The binder covers a patch of small ribosomal subunit protein uS8 from Hyperthermus butylicus where a loop displays a proline and a phenylalanine, close to a helical tryptophan. Charged side chains border this nonpolar surface.

Target sequence: MVMLDTLANAMAAIVNAEMRAKPEVIIMPASKLIANVLRVMQREGYIGEFEYIDDGRWGKIRVRLLGRINKAGVIKPRFSVKYKDLIRMPDWLRKYLPSRDIGILIISTSQGVMSHREAIQRRIGGVLLAYVY

Starting binder, a helical miniprotein of 94 residues: DSPAFRALLAQFGGRANFAAVLEIFVAPASPADVREGRRLIRRIRRGEITVAILRRLTEIVKTVPRELGHYMTDEDRRNAEILSAALERAIRNH

Here is the predicted structure of the unmutated complex.
């Protein structure tokens, strides 16, 4: 079993760049999944603008950093949770965030990739991808 | 130096990948098990693999499908079982 997780690598690159106070980071390879996760992070104010760069290969994403990320990472295994789990926040799920009101879980749902707060508003569950705070 | 431990590492694509897979199935465990499991994984990353380390990690890894299995996909439950079985096989063949 060989594990390659480009989302995990992307999240680590962002956190490492944030810790070094860099104004931006280049993520490669690009992917639709990574872009969808970045869009949630941007909407929630954790990162600035990002752009896709066609390099003739696997693509790159340039991400503007705002210094607002303390920690981020992927959630593995990719747990499937229901709406009720998101509002109740059992201990195993709650431990990914410092508190109920700080940070976001990023979730893949039938209606797209979104934060747990948006999933709660829509009363839907999904598959956990990542956390950011 | 054990041939069984080398086979284990090879099955998972090397020491770094093996440690990464262990981290996946240790991270959701209880806080105490996570702290201990991460200490053991750091020892593996530094080159230290022993029956004692593998036995303790096996115990920790098994708690995840036992306690959280209904949140896991069939594939992830299978992968947890593959990891547990590989650890037990390496201990047995050491």
């Amino acid at each position: 079993m060989v594990m390659l997780d480009t989302l995990a690598n992307a999240m680590a690159a962002i956190v490492n760049a944030e810790m070094r106070a860099k104004p931006e980071v280049i993520i490669m390879p690009a992917s639709k999944l990574i872009a969808n996760v970045l869009r949630v992070m941007q909407r929630e104010g954790y990162i600035g603008e990002f752009e896709y760069i066609d390099d003739g290969r696997w693509g790159k994403i340039r991400v503007r950093l705002l210094g607002r990320i303390n920690k981020a990472g992927v959630i593995k295994p990719r747990f499937s949770v229901k709406y009720k789990d998101l509002i109740r926040m059992p201990d195993w799920l709650r431990k990914y965030l410092p508190s109920r009101d700080i940070g976001i879980l990023i979730i893949s749902t039938s209606q797209g990739v979104m934060s747990h707060r948006e999933a709660i508003q829509r009363r839907i569950g999904g598959v956990l991808l990542a956390y950011v705070y | 130096d054990s041939p069984a431990f080398r086979a284990l590492l090879a099955q998972f694509g090397g020491r770094a990948n093996f440690a990464a897979v262990l981290e996946i199935f240790v991270a959701p465990a209880s806080p105490a098990d996570v702290r201990e499991g991460r200490r053991l994984i750091r020892r593996i990353r530094r080159g230290e693999i022993t029956v004692a380390i593998l036995r303790r990690l096996t115990e920790i890894v098994k708690t995840v499908p036992r306690e959280l299995g209904h949140y896991m996909t069939d594939e992830d439950r299978r992968n947890a079982e593959i990891l547990s079985a590989a650890l037990e096989r390496a201990i047995r063949n050491h």

At the outset, binder Ile24, Phe25, Pro28 and Asp76 gather around target Pro77, while binder Pro28, Leu68, Tyr71 and Met72 cover target Phe79. Every structure and binding effect described here is computed, not measured. Mutations are always in the binder, and each variant is made from the best design so far, called the working design.

Relative to the starting design, is Thr73Ile + Ala80Gln + His94Asp predicted to bind more tightly or more loosely?

Result: Far more tightly, by prediction, and it becomes the working design. In a binder loop, Thr73 only grazes target Arg78, whereas Ile73 rests against target Arg78 and Val127 and forms a backbone-to-backbone hydrogen bond with that arginine. Binder Met72 also gains contact with target Pro77. Isoleucine plausibly suits the valine and the arginine's hydrocarbon stem. Positions 80 and 94 make no lasting contact, so position 73 is the likeliest contributor, though it is not tested alone.

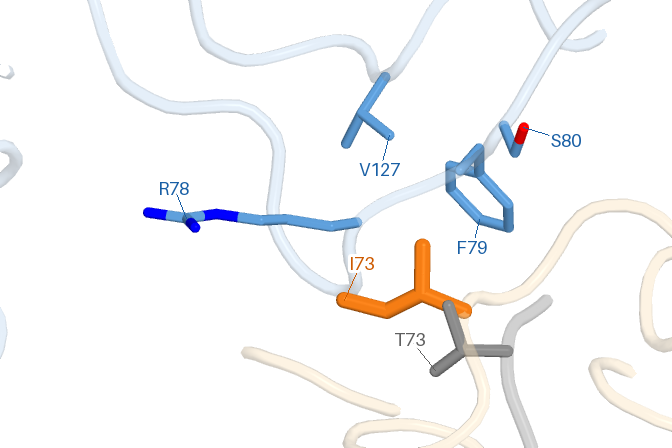
Thr73Ile beside target Arg78, Phe79, Ser80 and Val127, with the old side chain gray, the new one orange and target residues blue. Dashes in these pictures mark polar contacts in a single prediction; the text counts only contacts that most of the models share.

Would you expect Arg55Ala + Glu59Arg + Tyr71Lys to help the binder engage the target?

Result: No, it should hinder engagement severely. Binder Tyr71, in the fourth helix, lies against target Phe79, Asp85 and Trp92, hydrogen-bonds to that aspartate and pairs its backbone with target Ser80. Positions 55 and 59 have no steady contacts to lose. The variant cannot be placed reliably on the target, leaving the responsible mutation unknown.

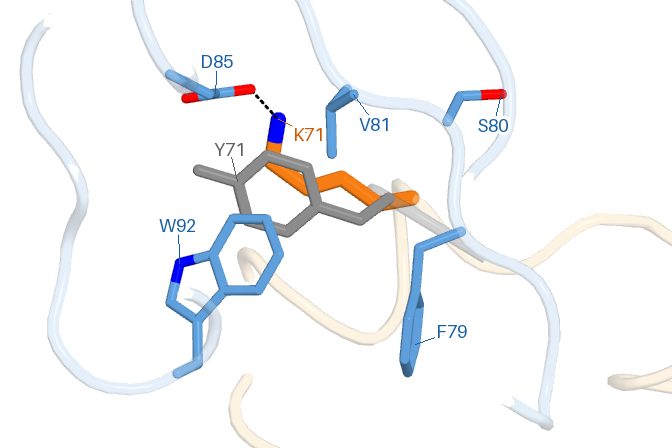
Tyr71Lys with target Phe79, Ser80, Asp85 and Trp92.

True or false: Ala19Val + Tyr71Arg + Asp76Ser would cost some predicted binding.

Result: True, a great deal, and no dependable pose emerges. Besides replacing Tyr71, this removes binder Asp76, which touches target Pro77 and hydrogen-bonds to the backbone of target Arg78. Binder Ala19 has no stable contact, so disturbing the other two sites is the likelier cause.

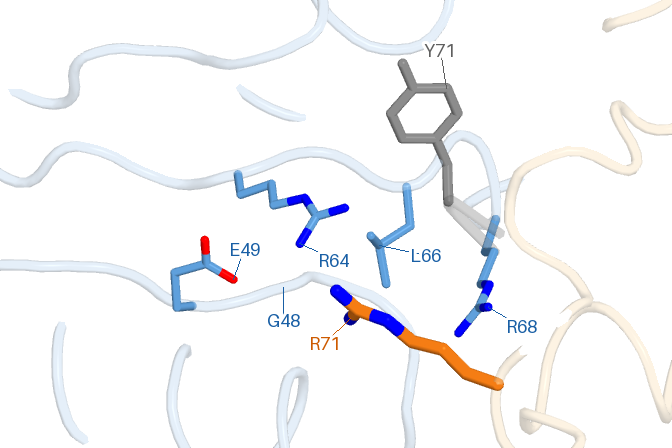
Tyr71Arg, with the binders superimposed, near target Glu49, Arg64 and Arg68.

Is Gln11Val + Ile73Trp + Asn79Val modelled as a tighter or a looser binder than the working design?

Result: Much looser, with an uncertain modelled position. Binder Gln11 and Asn79 ordinarily meet target Met1, through the backbone and by packing respectively. Tryptophan may be too bulky where Ile73 fits against target Arg78 and Val127, but the three effects cannot be separated.

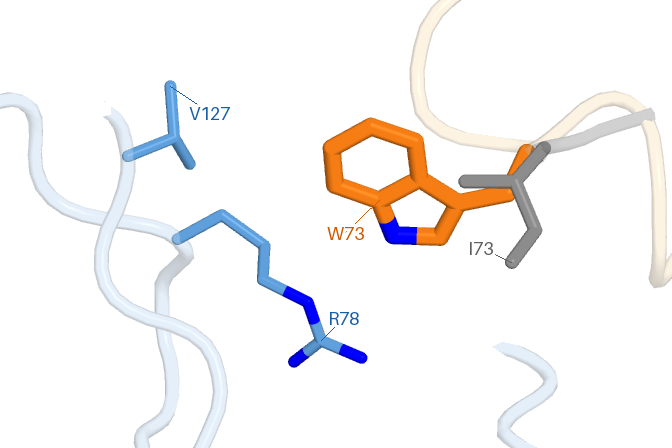
Ile73Trp, with the binders superimposed, near target Arg78 and Val127.

Should Gln11Val + Tyr71Ile + Ile73Trp be expected to help engagement?

Result: No, predicted engagement falls sharply, and no convincing complex forms. Val11 and Trp73 recur, now with an isoleucine that lacks Tyr71's ring and hydroxyl. Keeping binder Asn79 does not rescue this combination.

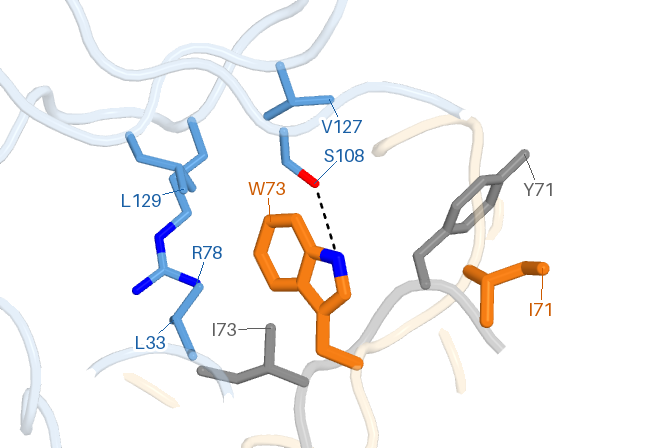
Ile73Trp and Tyr71Ile, with the binders superimposed, near target Arg78, Val127 and Leu129.

True or false: Ala27Asn + His70Arg + Asn79Asp would weaken predicted binding.

Result: False; it stays about level, and the working design is unchanged. Binder Asn27 keeps alanine's backbone hydrogen bond to target Lys95. Binder Asp79 still touches target Met1, adds a hydrogen bond to its backbone and reaches target Val2. However, Arg70, replacing a histidine without steady contacts, brings positive charge near target Arg88, and other contacts with the target's N-terminus are reshuffled. Gains and losses may cancel.

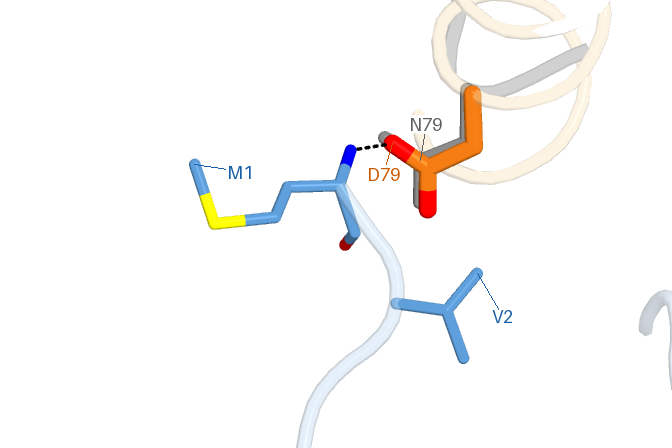
Asn79Asp with target Met1 and Val2.

Does Ala27Tyr + Tyr71Gln + Asn79Phe give a tighter or a looser predicted complex?

Result: A far looser one, whose predicted geometry is unreliable. Glutamine removes the ring lying on target Phe79 and Trp92, while large rings arrive at sites facing target Lys95 and Met1. Lost packing and crowding are both possible causes.

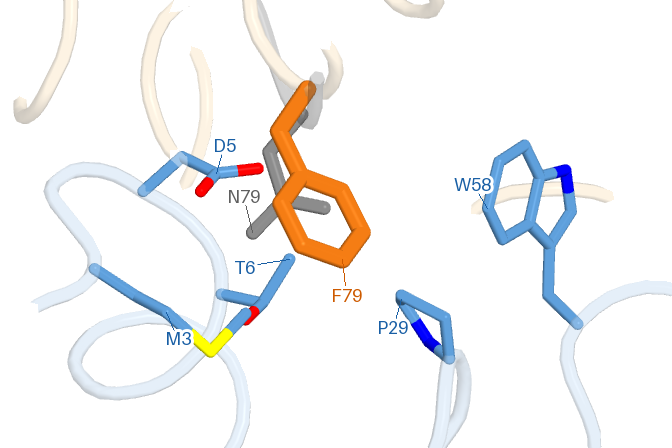
Asn79Phe, with the binders superimposed, near target Met3, Pro29 and Trp58.

Would you expect Arg15Ala + Tyr71Arg + Asn79Glu to aid binding?

Result: No, it is expected to hinder binding greatly. Binder Arg15 has no regular partner, so suspicion falls on the changes facing target Trp92 and Met1. Arginine could in principle pair with target Asp85, but there is no trustworthy pose to show it.

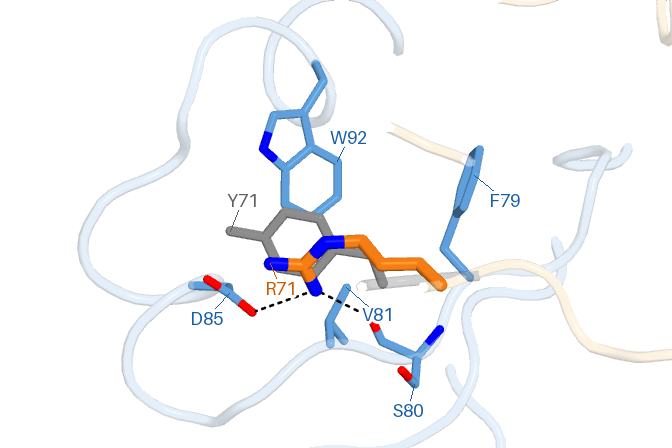
Tyr71Arg with target Phe79, Ser80, Asp85 and Trp92.

True or false: Ala20Gly + Thr63Arg + Tyr71Arg would lower computed affinity.

Result: True, steeply, and the binder finds no clear placement. Only Tyr71 among the replaced residues steadily touches the target, though glycine may also destabilize the second helix. Arg71 has now fared badly with three different sets of companions, suggesting a poor fit.

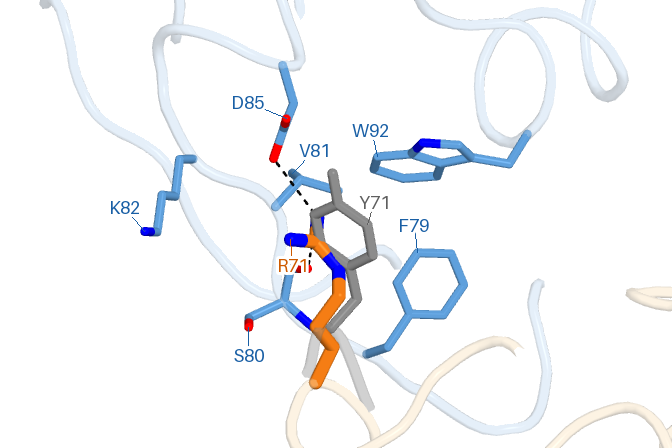
Tyr71Arg with target Phe79, Lys82, Asp85 and Trp92.

Is Gln11Ala + Tyr71Pro + Asn79Asp predicted to tighten or loosen binding?

Result: To loosen it greatly, with no credible predicted pose. Asp79 was tolerated in an earlier combination. Proline is the stronger suspect, since it lacks an amide hydrogen and could distort the helix where the binder's backbone pairs with target Ser80.

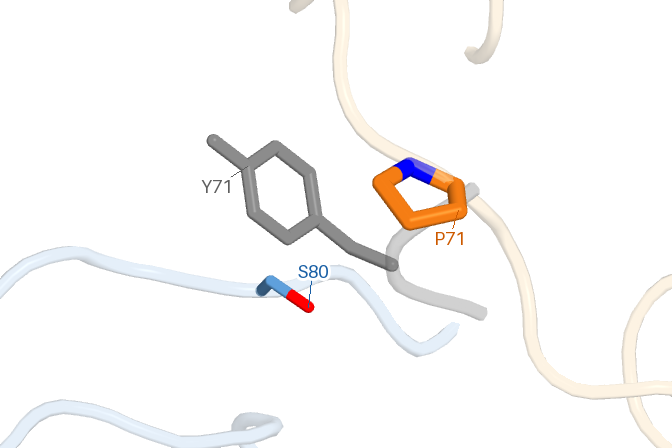
Tyr71Pro, with the binders superimposed, near target Ser80.

Would you expect Gly13Phe + Asp76Trp + Asn79Trp to help the binder hold its target?

Result: No, the predicted hold is far weaker and the arrangement unresolved. Binder Gly13 only brushes target Val2, while Asp76 and Asn79 in the fifth helix meet target Pro77 and Met1. Three large aromatics may not fit, and tryptophan cannot accept a hydrogen bond as aspartate does.

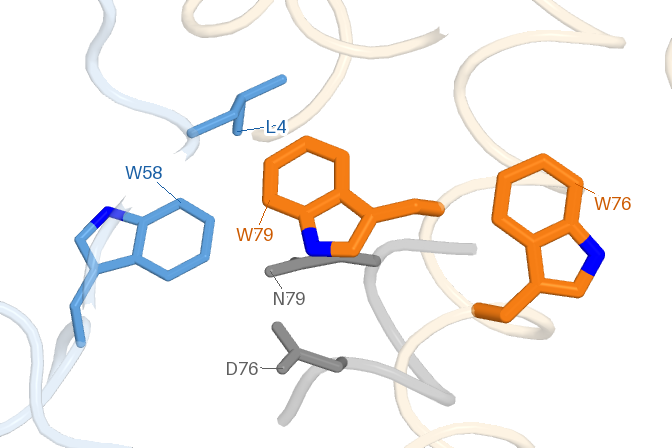
Asn79Trp and Asp76Trp, with the binders superimposed, near target Leu4 and Trp58.

True or false: Arg55Ala + Tyr71Lys + Asp74Pro would cost some predicted binding.

Result: False; predicted binding improves, and all three mutations join the working design. Binder Lys71 retains tyrosine's contacts with target Phe79, Trp92 and Ser80, and makes a salt bridge to target Asp85 in place of a hydrogen bond. Its hydrocarbon stem and charged tip seem suited to this mixed surface. Positions 55 and 74 stay out of steady contact, though proline may stiffen the start of the fifth helix. Ala55 and Lys71 fared badly alongside Glu59Arg, so the third mutation matters: Arg59 may harm, Pro74 may help, or both.

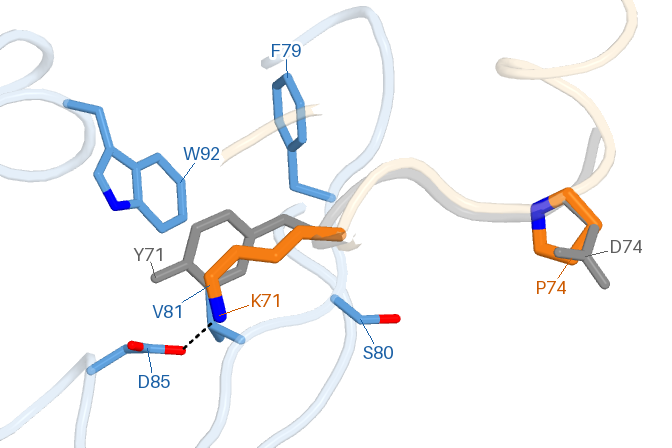
Tyr71Lys and Asp74Pro with target Phe79, Ser80, Asp85 and Trp92.

Relative to this working design, is Ile49Leu + Ala52Pro + Pro65Ala a tighter or a looser binder in the model?

Result: Tighter, as modelled, and these mutations are carried forward. None of the three sites steadily touches the target before or after. Elsewhere, binder Glu75 and Asp76 gain salt bridges to target Arg78, while binder Lys71 leaves target Phe79 and binder Gln11 loses its bond to target Met1. Exchanging prolines within the fourth helix may adjust the fold, but direct contacts do not explain the gain.

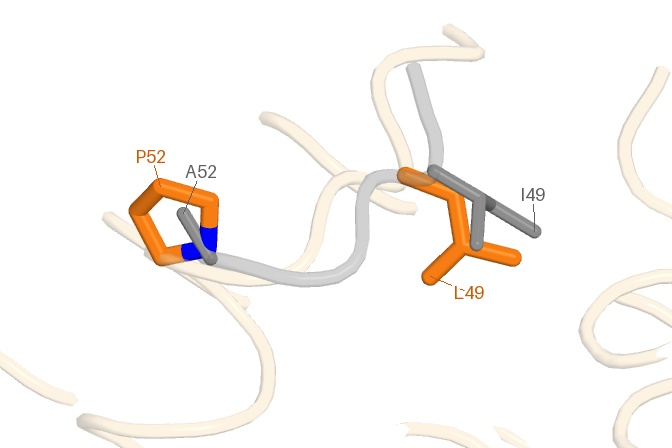
Ile49Leu and Ala52Pro, with no target residue near enough to draw.

Should Asn17Leu + Val21Trp + Asp76Phe be expected to improve engagement?

Result: No, predicted engagement is much poorer, without a well-defined pose. Leucine's side chain cannot copy Asn17's hydrogen bond to the target Met1 backbone, and tryptophan may overfill Val21's place against target Met1 and Met3. Phenylalanine removes the charge that pairs with target Arg78.

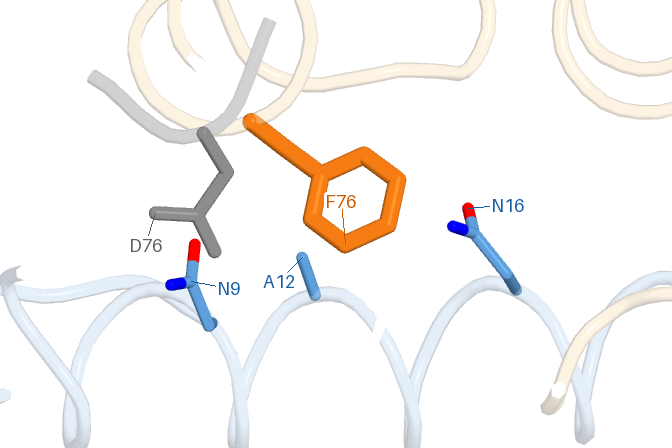
Asp76Phe, with the binders superimposed, near target Asn9, Ala12 and Asn16.

True or false: Lys71His + Asp76Ser + Ser84Ile would reduce modelled binding.

Result: True, modelled binding declines. Binder His71 touches target Phe79 and Trp92 and keeps the backbone bond to target Ser80, but lacks the salt bridge to target Asp85. Binder Ser76 still bonds to the backbone of target Arg78, yet loses aspartate's packing and salt bridge. Position 84 makes no lasting contact, so the missing charge pairs are a plausible explanation.

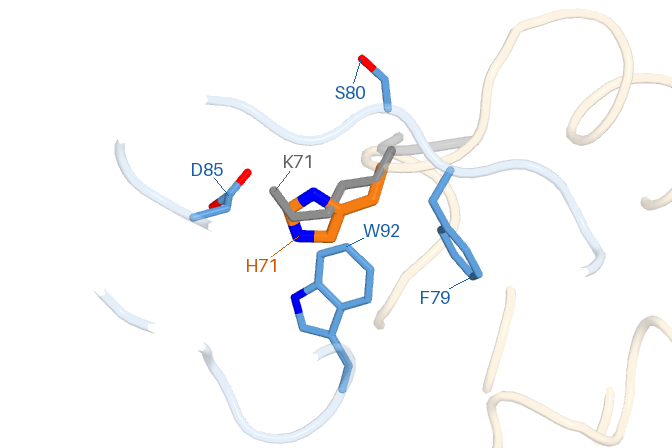
Lys71His with target Phe79, Ser80, Asp85 and Trp92.

Is Ala27Ile + Leu87Ile + Asp94Asn computed to bind more tightly or more loosely?

Result: Much more loosely, by computation. Binder Ile27 preserves the backbone bond to target Lys95, and positions 87 and 94 remain without steady partners. Yet binder Val21 leaves target Met1 and Met3, and binder Glu75 loses its bridge to target Arg78. A branched residue might shift the second helix, though the mutated sites' own contacts do not explain so large a drop.

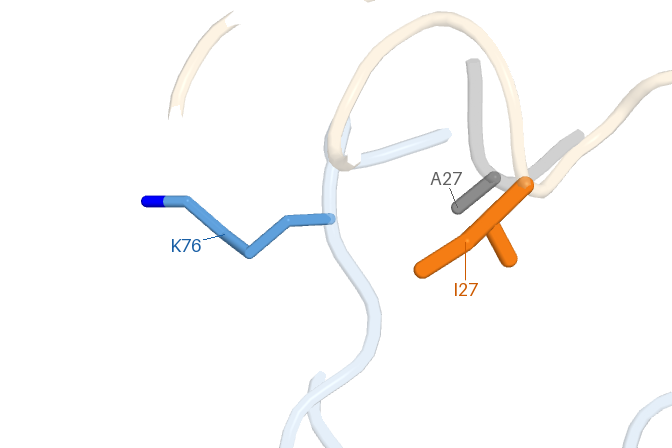
Ala27Ile beside target Lys76.

Would you expect Leu68Met + Lys71Gln + Met72Phe to help the binder engage?

Result: No, it should hinder engagement badly, and the predicted placement is doubtful. Binder Leu68 and Met72 together cover target Pro77, Phe79 and Trp92, and differently shaped side chains may spoil that fit. Neutral glutamine also cannot form a salt bridge with target Asp85.

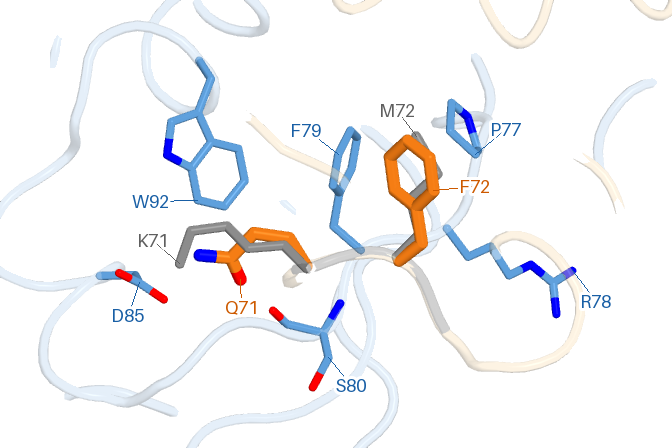
Lys71Gln and Met72Phe with target Pro77, Phe79, Asp85 and Trp92.

True or false: Phe25Tyr + Ala27Ile + Glu81Arg would cost some predicted affinity.

Result: True, predicted affinity falls. Binder Tyr25 still meets target Pro77, binder Ile27 still bonds to target Lys95, and position 81 has no steady contact. However, binder Phe12 and Val21 lose their packing on the target's N-terminus. Val21 disengages in both Ile27 variants, hinting at a shared cause without isolating it.

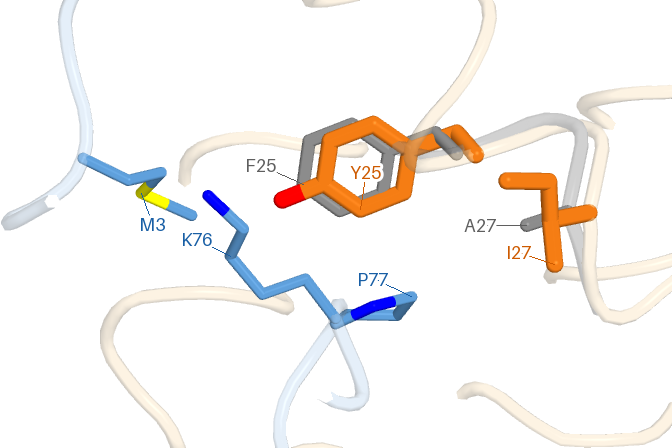
Phe25Tyr and Ala27Ile with target Met3, Lys76 and Pro77.

The best design overall carries Ile49Leu + Ala52Pro + Arg55Ala + Pro65Ala + Tyr71Lys + Thr73Ile + Asp74Pro + Ala80Gln + His94Asp. It is predicted to bind far better than the start, with a confidently modelled interface.

Final sequence: DSPAFRALLAQFGGRANFAAVLEIFVAPASPADVREGRRLIRRIRRGELTVPILARLTEIVKTVARELGHKMIPEDRRNQEILSAALERAIRND

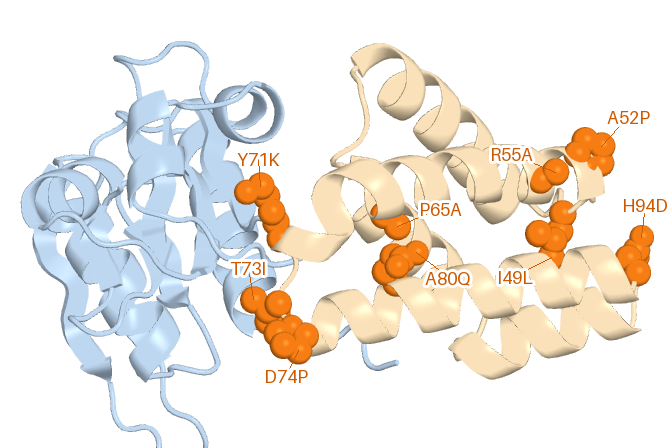
The final complex, with the target pale blue, the binder pale orange and side chains that differ from the start as orange spheres.

The predictions favor a nonpolar cover over target Pro77, Phe79 and Trp92, supplied by binder Ile24, Phe25, Pro28, Leu68 and Met72, with a medium-sized aliphatic residue at 73 reaching target Val127. The binder's backbone contributes hydrogen bonds from positions 71 and 73 to target Ser80 and Arg78, and from 27 and 29 to target Lys95. Around this center they favor complementary charges: binder Glu75 and Asp76 against target Arg78, and binder Lys71, in the company of Pro74, against target Asp85. Binder Phe12, Asn17, Val21, Asn79 and Ile82 hold the target's N-terminus through packing and a hydrogen bond.

The predictions disfavor variants that replace Asp76, put tryptophan at 21 or 73, isoleucine at 27 or aromatics at 79, or use any tested residue other than tyrosine or lysine at 71. Each preference comes from mutations made in groups, and may change with the rest of the binder, including positions that never touch the target.